# Reading a minibinder's interface with an extensin-like protein

The target is an extensin-like C-terminal domain-containing protein from Paracoccaceae, and the sequence here may be just one domain of it. The binding site spreads over strands and loops, where valines and prolines lie among charged side chains.

Target sequence: MKRLIAGLALLALVACGGGDNSANLPGLVAVKRAPVTGPGGCGVRDAWVVTEVAGVRLSRPSIMTMRTARALDRWVRRGAVPAIGRRGGGLVELTVAAHYACRTRNSRAGARLSEHAQGRAIDISSFVLASGERISVLRGWRGEDSRVLRRMHGAACGPFGTVLGPNADRHHQDHFHFDVADHRGGPYCR

The binder is a 66-residue miniprotein with three helices.

Starting sequence: MEKTLKERILEAYKILKRQPKSFIEDVKKELKNAESEEHKKKVLEENKKIFKKIFTPERFEREVNQ

Predicted structure:
Amino acid sequence: MKRLIAGLALLALVACGGGDNSANLPGLVAVKRAPVTGPGGCGVRDAWVVTEVAGVRLSRPSIMTMRTARALDRWVRRGAVPAIGRRGGGLVELTVAAHYACRTRNSRAGARLSEHAQGRAIDISSFVLASGERISVLRGWRGEDSRVLRRMHGAACGPFGTVLGPNADRHHQDHFHFDVADHRGGPYCR
Amino acid sequence: MEKTLKERILEAYKILKRQPKSFIEDVKKELKNAESEEHKKKVLEENKKIFKKIFTPERFEREVNQ
């Protein structure tokens, strides 16, 4: 009976200290909010403000759907954290370059709305280790951190339906773009 | 390597300064996209509630003790 008593007590204490977390995703810190509404097709019906995923802090509170948060959890837990391992004391923070944003793809007039416009995307520009070391997509993709960053990029393919990085186009030289769009034929990863 | 108390407080301060600032910047964007004065009022009220839920005494203790 020790596991049941400890489990029940822990869940109760975590709920008091961790904000709204409706899912069983250990290390997720997220607060449910009212829907985000914006002009045109912009908005997020299932809106959550996320500050931590799989025990890794986001550099800013980020608005996303729970589907996006689950994909991010899967990638952080199975991809980003293992890619870092024990280096620098481990991965402690993702630098969020963008999250919810009411804009078209690559900010082009007339293009379809970005997945960012529906809380279905997140852009990550760097990774911070417990030592304070920072692994930057811009500086590291073709530098000494290339192997780690390519491992992180590849591990996002599947958890997310769209994965874009420096090899995709000139718009993604300084960050990874992840979104949960569904594509025929499986994930689109570049 | 153990951090000193001063180092832990400074690191927590940097996090707790940056995140509320970022949150406020995003609230300003949401207000800019609001389509009416009634909508702006709801955006502000909602984000005040969310701010209080995110930046709690427990969050402060966690950041200081990392």

All the structures and binding effects described here come from computer prediction, with no laboratory measurement behind them. Each mutant is built from, and compared with, the best design so far, called the parent sequence. Mutations are always in the binder.

## 1. S22A+I50V

Q: Does S22A+I50V retain less affinity than the parent sequence?

A: No, it is predicted to hold more. On helix 1, A22 rests against target R60, as serine does, and adds a hydrogen bond to it through the backbone. On helix 2, the shorter V50 stays against target V49 but lets go of target R33. Binder Q19 also slips off target P61. Smaller side chains may let the helices settle better, though neither mutation can take the credit alone. Both enter the parent sequence.

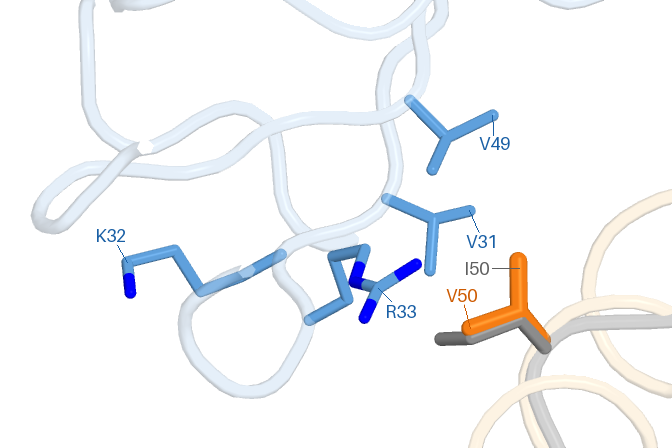
I50V near target V31, K32, R33 and V49, with the old side chain gray, the new one orange and target residues blue. Each close-up shows one of several predicted models, with close polar atoms joined by dashes; the discussion ignores those that don't recur across predictions.

## 2. N33Q

Q: Does the N33Q mutant lose affinity for the target?

A: Yes, the predicted loss is large. In the parent sequence, N33 on helix 1 lies against target P39. Glutamine offers the same amide on a chain one carbon longer, yet the mutant cannot be placed reliably. The fit may be tight here, but this contact hardly explains so big a drop. N33 stays.

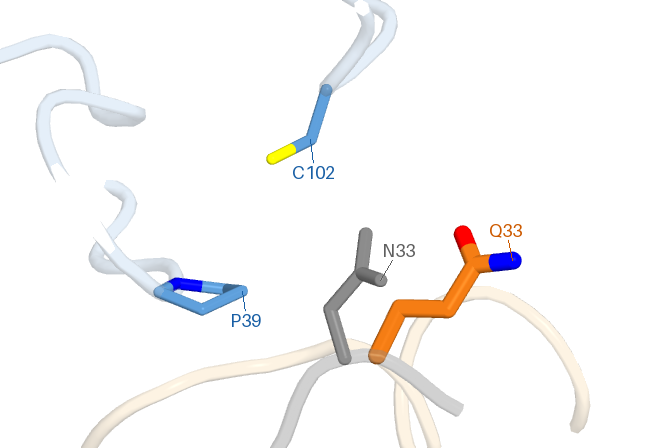
N33Q laid onto the parent's pose, beside target P39 and C102.

## 3. E46R

Q: Should we expect E46R to leave binding intact, or change it?

A: Expect a change, much for the worse. Binder E46, on helix 2, touches target R33 and A34 and hydrogen-bonds to the latter's backbone. With arginine, no convincing complex forms. Putting a positive charge beside target R33 probably causes repulsion, and may cost the hydrogen bond too. E46 is kept.

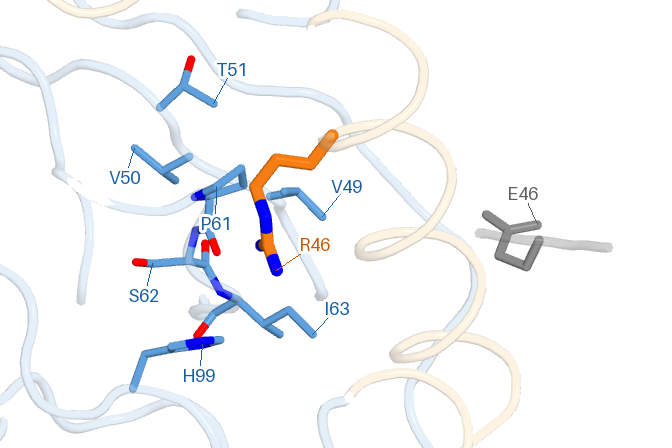
E46R laid onto the parent's pose, with target V49, V50, T51, P61, S62, I63 and H99.

## 4. Q19T+D26Y

Q: Should Q19T+D26Y go forward into affinity maturation?

A: No, it seems to undermine predicted binding severely. On the parent's helix 1, Q19 hydrogen-bonds to the backbone of target L58, while D26 makes a salt bridge with target R60 and a hydrogen bond to target H99. The mutant finds no dependable position. A bulky, neutral tyrosine cannot replace that salt bridge, which is a plausible cause, but threonine may contribute. Both are dropped.

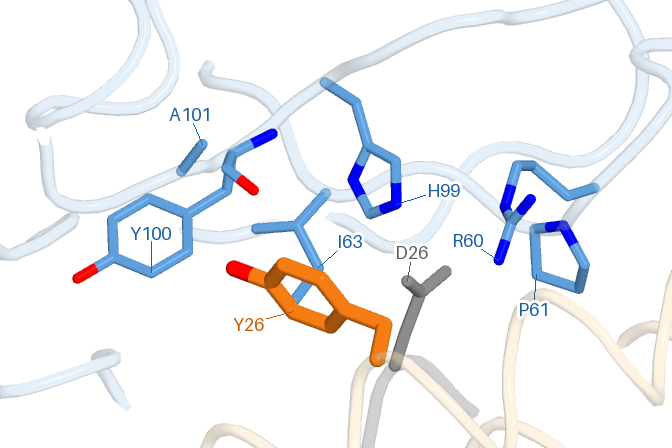
D26Y superimposed on the parent's pose, among target R60, P61, I63 and H99.

## 5. Q19L

Q: Does Q19L hold the target less tightly than the parent sequence does?

A: No, its computed affinity is higher. This helix 1 position trades its hydrogen bond to the backbone of target L58 for packing against target S59. Elsewhere, binder R59 gains a hydrogen bond to target T51, while like charges draw close: binder K29 to target R60, and binder E63 to target E52. Nonpolar packing may suit this spot better than an amide, although the wider shifts could matter too. L19 joins the parent sequence.

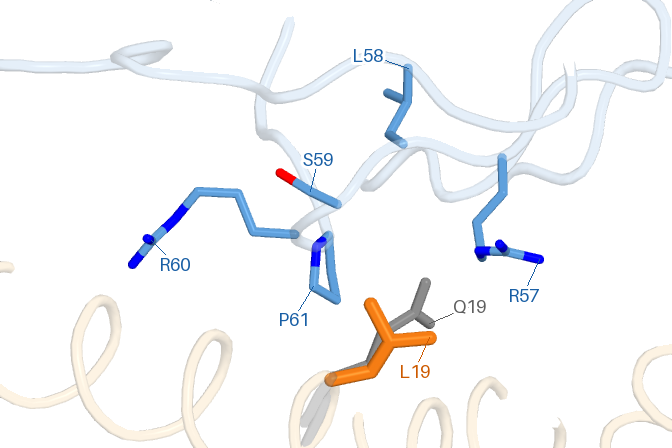
Q19L along target R57, L58, S59, R60 and P61.

## 6. E46W

Q: Does E46W cost the binder affinity?

A: Yes, modelled affinity falls. Tryptophan still touches target A34, but gives up glutamate's hydrogen bond to that backbone and its contact with target R33. Binder V50 now reaches that arginine, while binder N33 and H39 stop packing against target P39 and T37, respectively. Together with E46R, this suggests that the site prefers an acidic hydrogen-bond acceptor to bulk. The parent sequence stands.

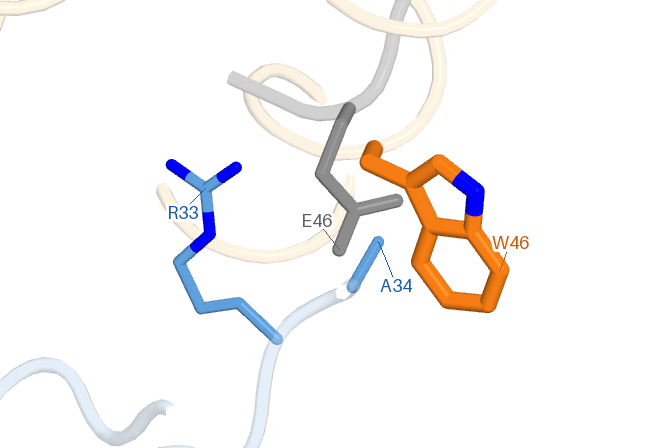
E46W next to target R33 and A34.

## 7. E30P+F55Y

Q: Is E30P+F55Y likely to preserve binding or alter it?

A: Alter it, with a steep predicted decline. Binder E30 forms a salt bridge with target R33, whereas F55, in a binder loop, only grazes target P61. The mutant's placement is uncertain. Proline removes the charge and tends to break helices, so its arrival in helix 1 is the likelier cause, though the pair leaves that unproven. Neither is kept.

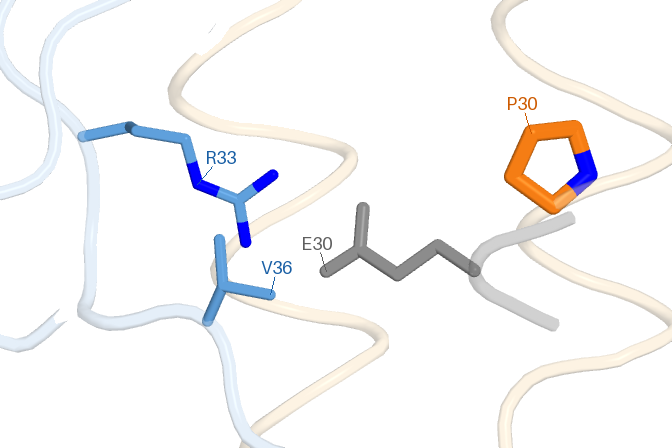
E30P laid onto the parent's pose, facing target R33 and V36.

## 8. D26E+R62Q

Q: Does D26E+R62Q belong in an affinity-maturation round?

A: No, computed binding is far weaker, and the binder sits differently. E26 lies against target V49, P61 and I63, in place of aspartate's links to target R60 and H99. On helix 3, R62 touches target V29 and pairs with target E52, but Q62 finds no lasting partner. The longer acid, the lost positive charge or both may be responsible. D26 and R62 remain.

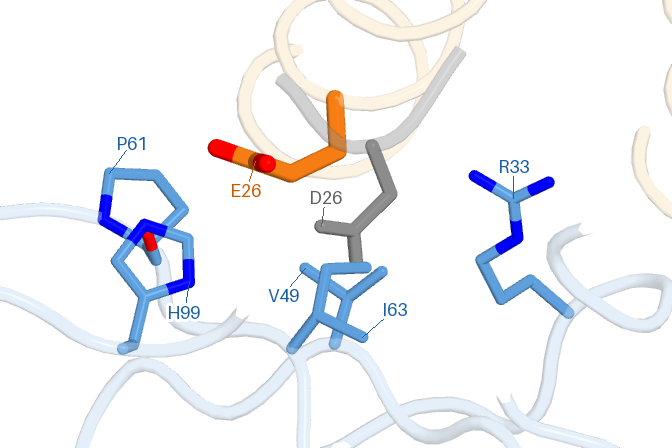
D26E with the old binder laid onto the new pose, near target R33, V49, P61, I63 and H99.

## 9. F23M

Q: Is F23M left with less affinity than the parent sequence?

A: Yes, far less in the prediction. F23 on helix 1 sits against target P61, and aromatic rings often pair well with proline. Methionine is also hydrophobic, yet it yields no trustworthy complex. The flat, rigid ring therefore seems to matter, and F23 stays.

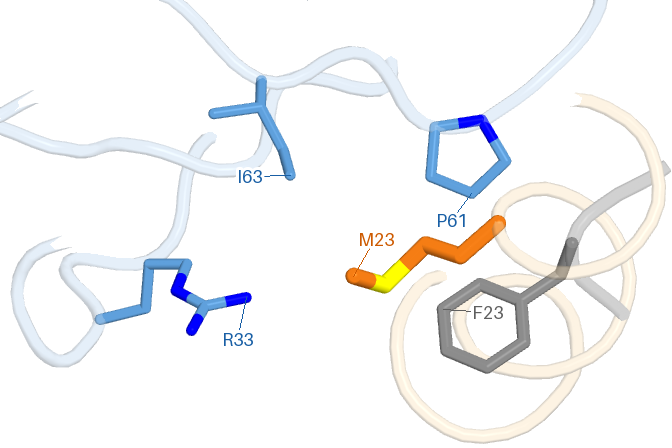
F23M with target R33, P61 and I63.

## 10. H39S

Q: Does the H39S mutant give up any affinity?

A: No, predicted affinity is roughly preserved. H39 on helix 2 leans on target T37 and hydrogen-bonds to it, while the smaller serine makes no consistent contact. A visible hydrogen bond can apparently be worth little, perhaps because water replaces it easily. With no gain, the parent sequence keeps H39.

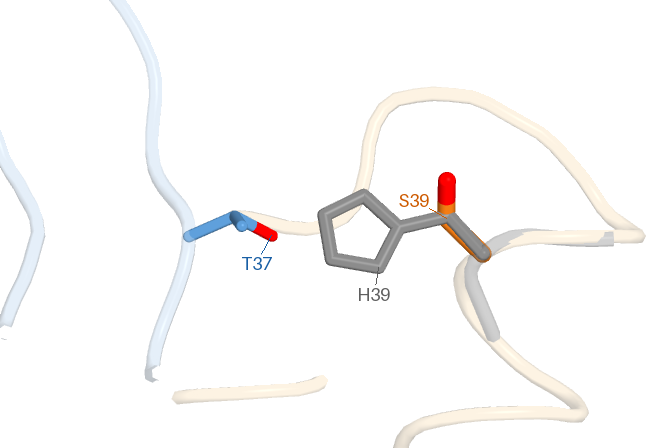
H39S opposite target T37.

## 11. H39D

Q: Should H39D leave binding as it is, or shift it?

A: It is expected to leave it about intact. Aspartate also loses the histidine's contacts with target T37, and it adds a negative charge without evident penalty. This strengthens the inference that binder position 39 contributes little. The mutation is not carried forward.

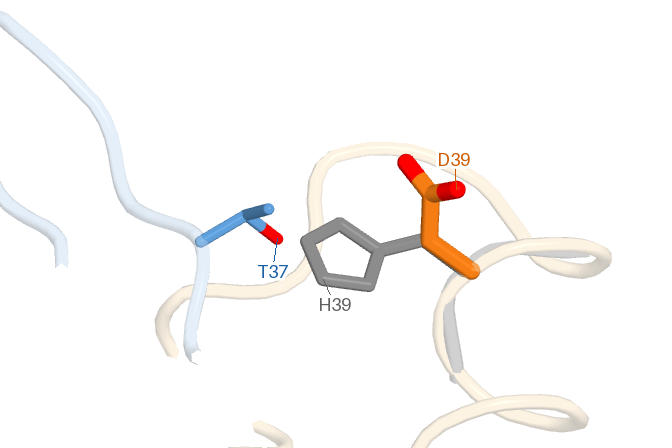
H39D opposite target T37.

## 12. A22I+I54H

Q: Is A22I+I54H worth taking into affinity maturation?

A: No, modelled binding suffers badly. Binder A22 sits against target R60, and I54 on helix 2 nestles among target V49, T51 and P61. The mutant has no well-defined binding position. Isoleucine may crowd the first site, and the more polar histidine may suit the second poorly, but the effects cannot be separated. Both are discarded.

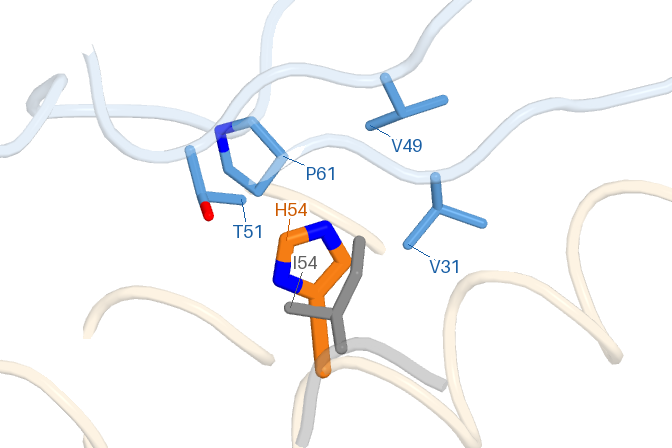
I54H superimposed on the parent's pose, among target V31, V49, T51 and P61.

## 13. A22T+E35F

Q: Does A22T+E35F keep less affinity than the parent sequence?

A: Yes, it is predicted to keep much less, and its docking is unreliable. E35, in a binder loop, only brushes target G38 and P39, whereas A22 lies close enough to target R60 for a backbone hydrogen bond. A branched side chain at binder position 22 again accompanies a large loss. That suggests crowding, although a second mutation clouds each case. The parent sequence is unchanged.

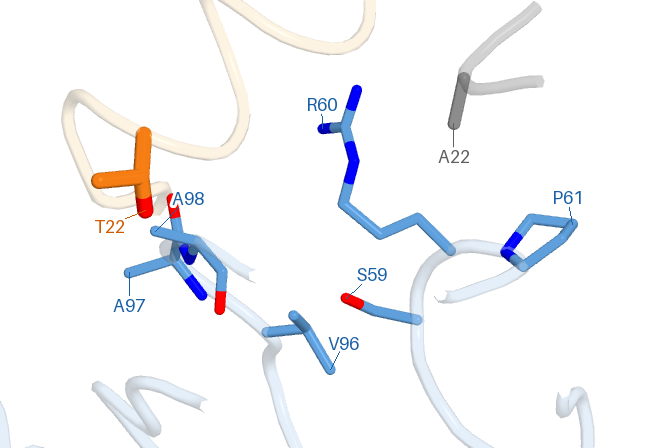
A22T laid onto the parent's pose, near target S59, R60, P61, V96, A97 and A98.

## 14. E30K

Q: Is affinity lost with E30K?

A: Yes, computed affinity drops sharply. E30 on helix 1 pairs with target R33, and with lysine in its place no credible complex emerges. The reversal probably turns attraction into repulsion. Because lysine is comfortable in helices, this mutant points to the charge more cleanly than the earlier proline does. E30 stays.

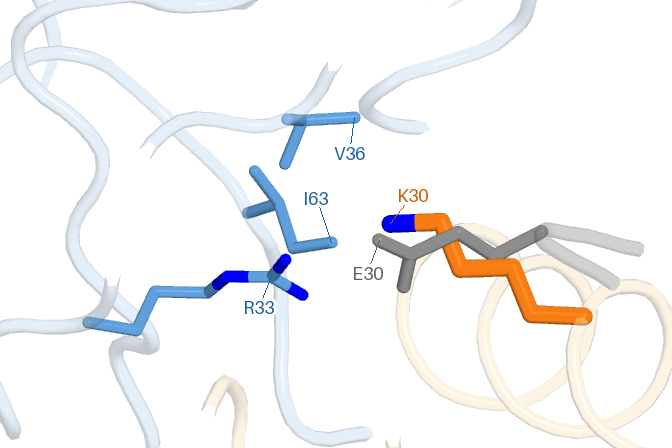
E30K laid onto the parent's pose, with target R33, V36 and I63.

## 15. E63V+Q66R

Q: Should we expect binding to hold steady with E63V+Q66R, or to change?

A: The prediction is a change for the worse. In the parent sequence, both positions hold target R57: E63 on helix 3 by a salt bridge, and the terminal Q66 by a hydrogen bond. V63 has no stable contact, while R66 keeps a hydrogen bond to the backbone of target G55 and pairs with target E52. Binder R59 also pairs with that glutamate, and binder L19 leaves target S59. The new salt bridges apparently fail to repay these losses, and neither mutation is adopted.

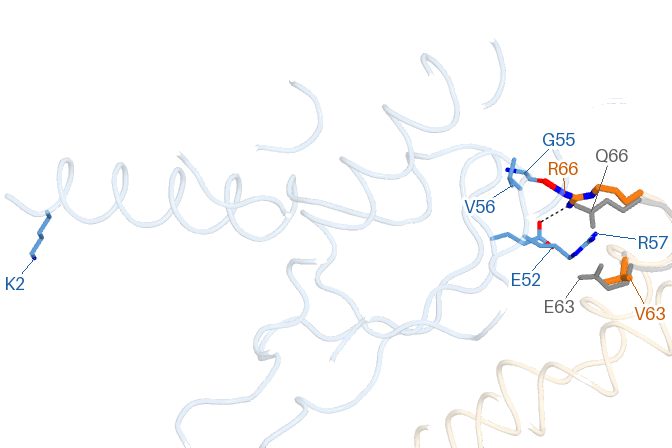
E63V+Q66R near target K2, E52, G55, V56 and R57.

## 16. I54V

Q: Should I54V be included in affinity maturation?

A: It is optional, as predicted binding hardly moves. Binder I54 contacts target V49, T51 and P61, while valine, one carbon smaller, touches target V31 instead. This largely nonpolar patch seems able to accommodate either side chain. The parent sequence retains I54.

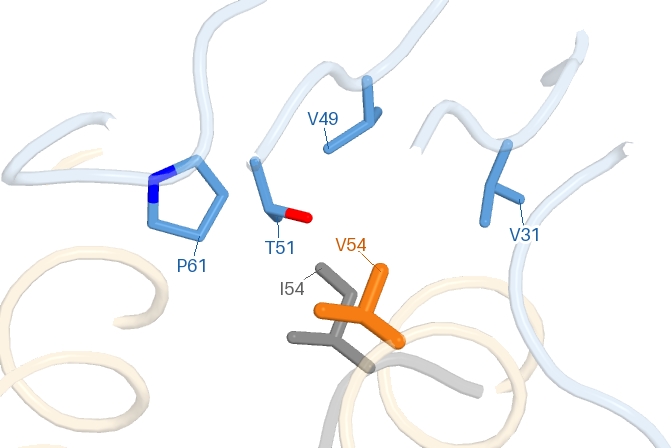
I54V among target V31, V49, T51 and P61.

## 17. E25Q+D26I

Q: Does E25Q+D26I have less affinity than the parent sequence?

A: Yes, far less is predicted. E25 and D26 on helix 1 both form salt bridges with target R60, and D26 also touches and hydrogen-bonds to target H99. With both acids gone, the binder has no clear place on the target. Lost charge pairing is a reasonable explanation, though each mutation's share is unknown. Both acids are kept.

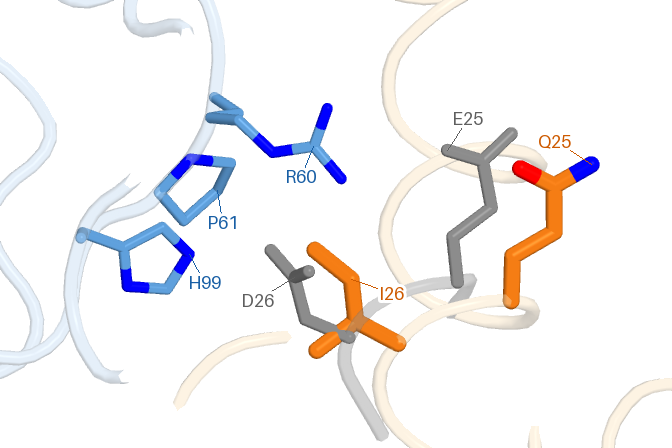
E25Q+D26I laid onto the parent's pose, beside target R60, P61 and H99.

## What this target wants

The best design is S22A+I50V+Q19L. It is predicted to bind far better than the starting sequence, and its interface is modelled with confidence.

Final sequence: MEKTLKERILEAYKILKRLPKAFIEDVKKELKNAESEEHKKKVLEENKKVFKKIFTPERFEREVNQ

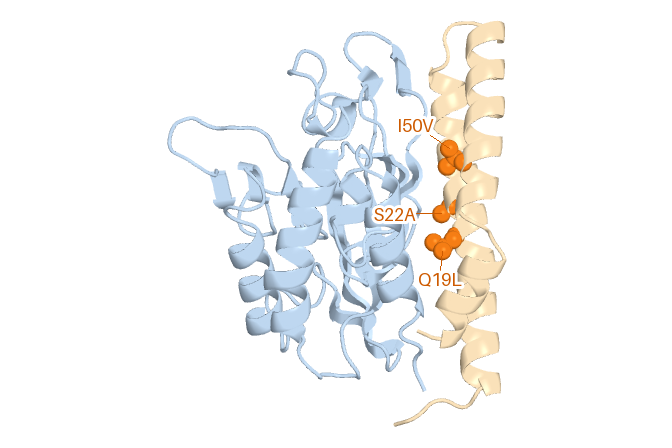
The final complex, with the target pale blue, the binder pale orange and the side chains changed by Q19L, S22A and I50V as orange spheres.

The predictions favor acidic side chains facing the target's arginines. Single mutants make the clearest case for binder E30 and E46 around target R33. Binder E25 and D26 at target R60, and binder E63 and Q66 at target R57, also appear useful, as does binder R62 opposite target E52, but that evidence comes from double mutants.

Among these polar contacts, the predictions favor well-fitted nonpolar groups: aromatic F23 on target P61, leucine at binder position 19, and alanine at 22 together with valine at 50. Binder position 54 accepts isoleucine or valine, and 39 tolerates serine or aspartate.

The changes they argue against are positive charge at binder positions 30 and 46, tryptophan at 46, methionine at 23 and glutamine at 33. More tentatively, they disfavor branching at 22, replacing D26 and putting proline into helix 1.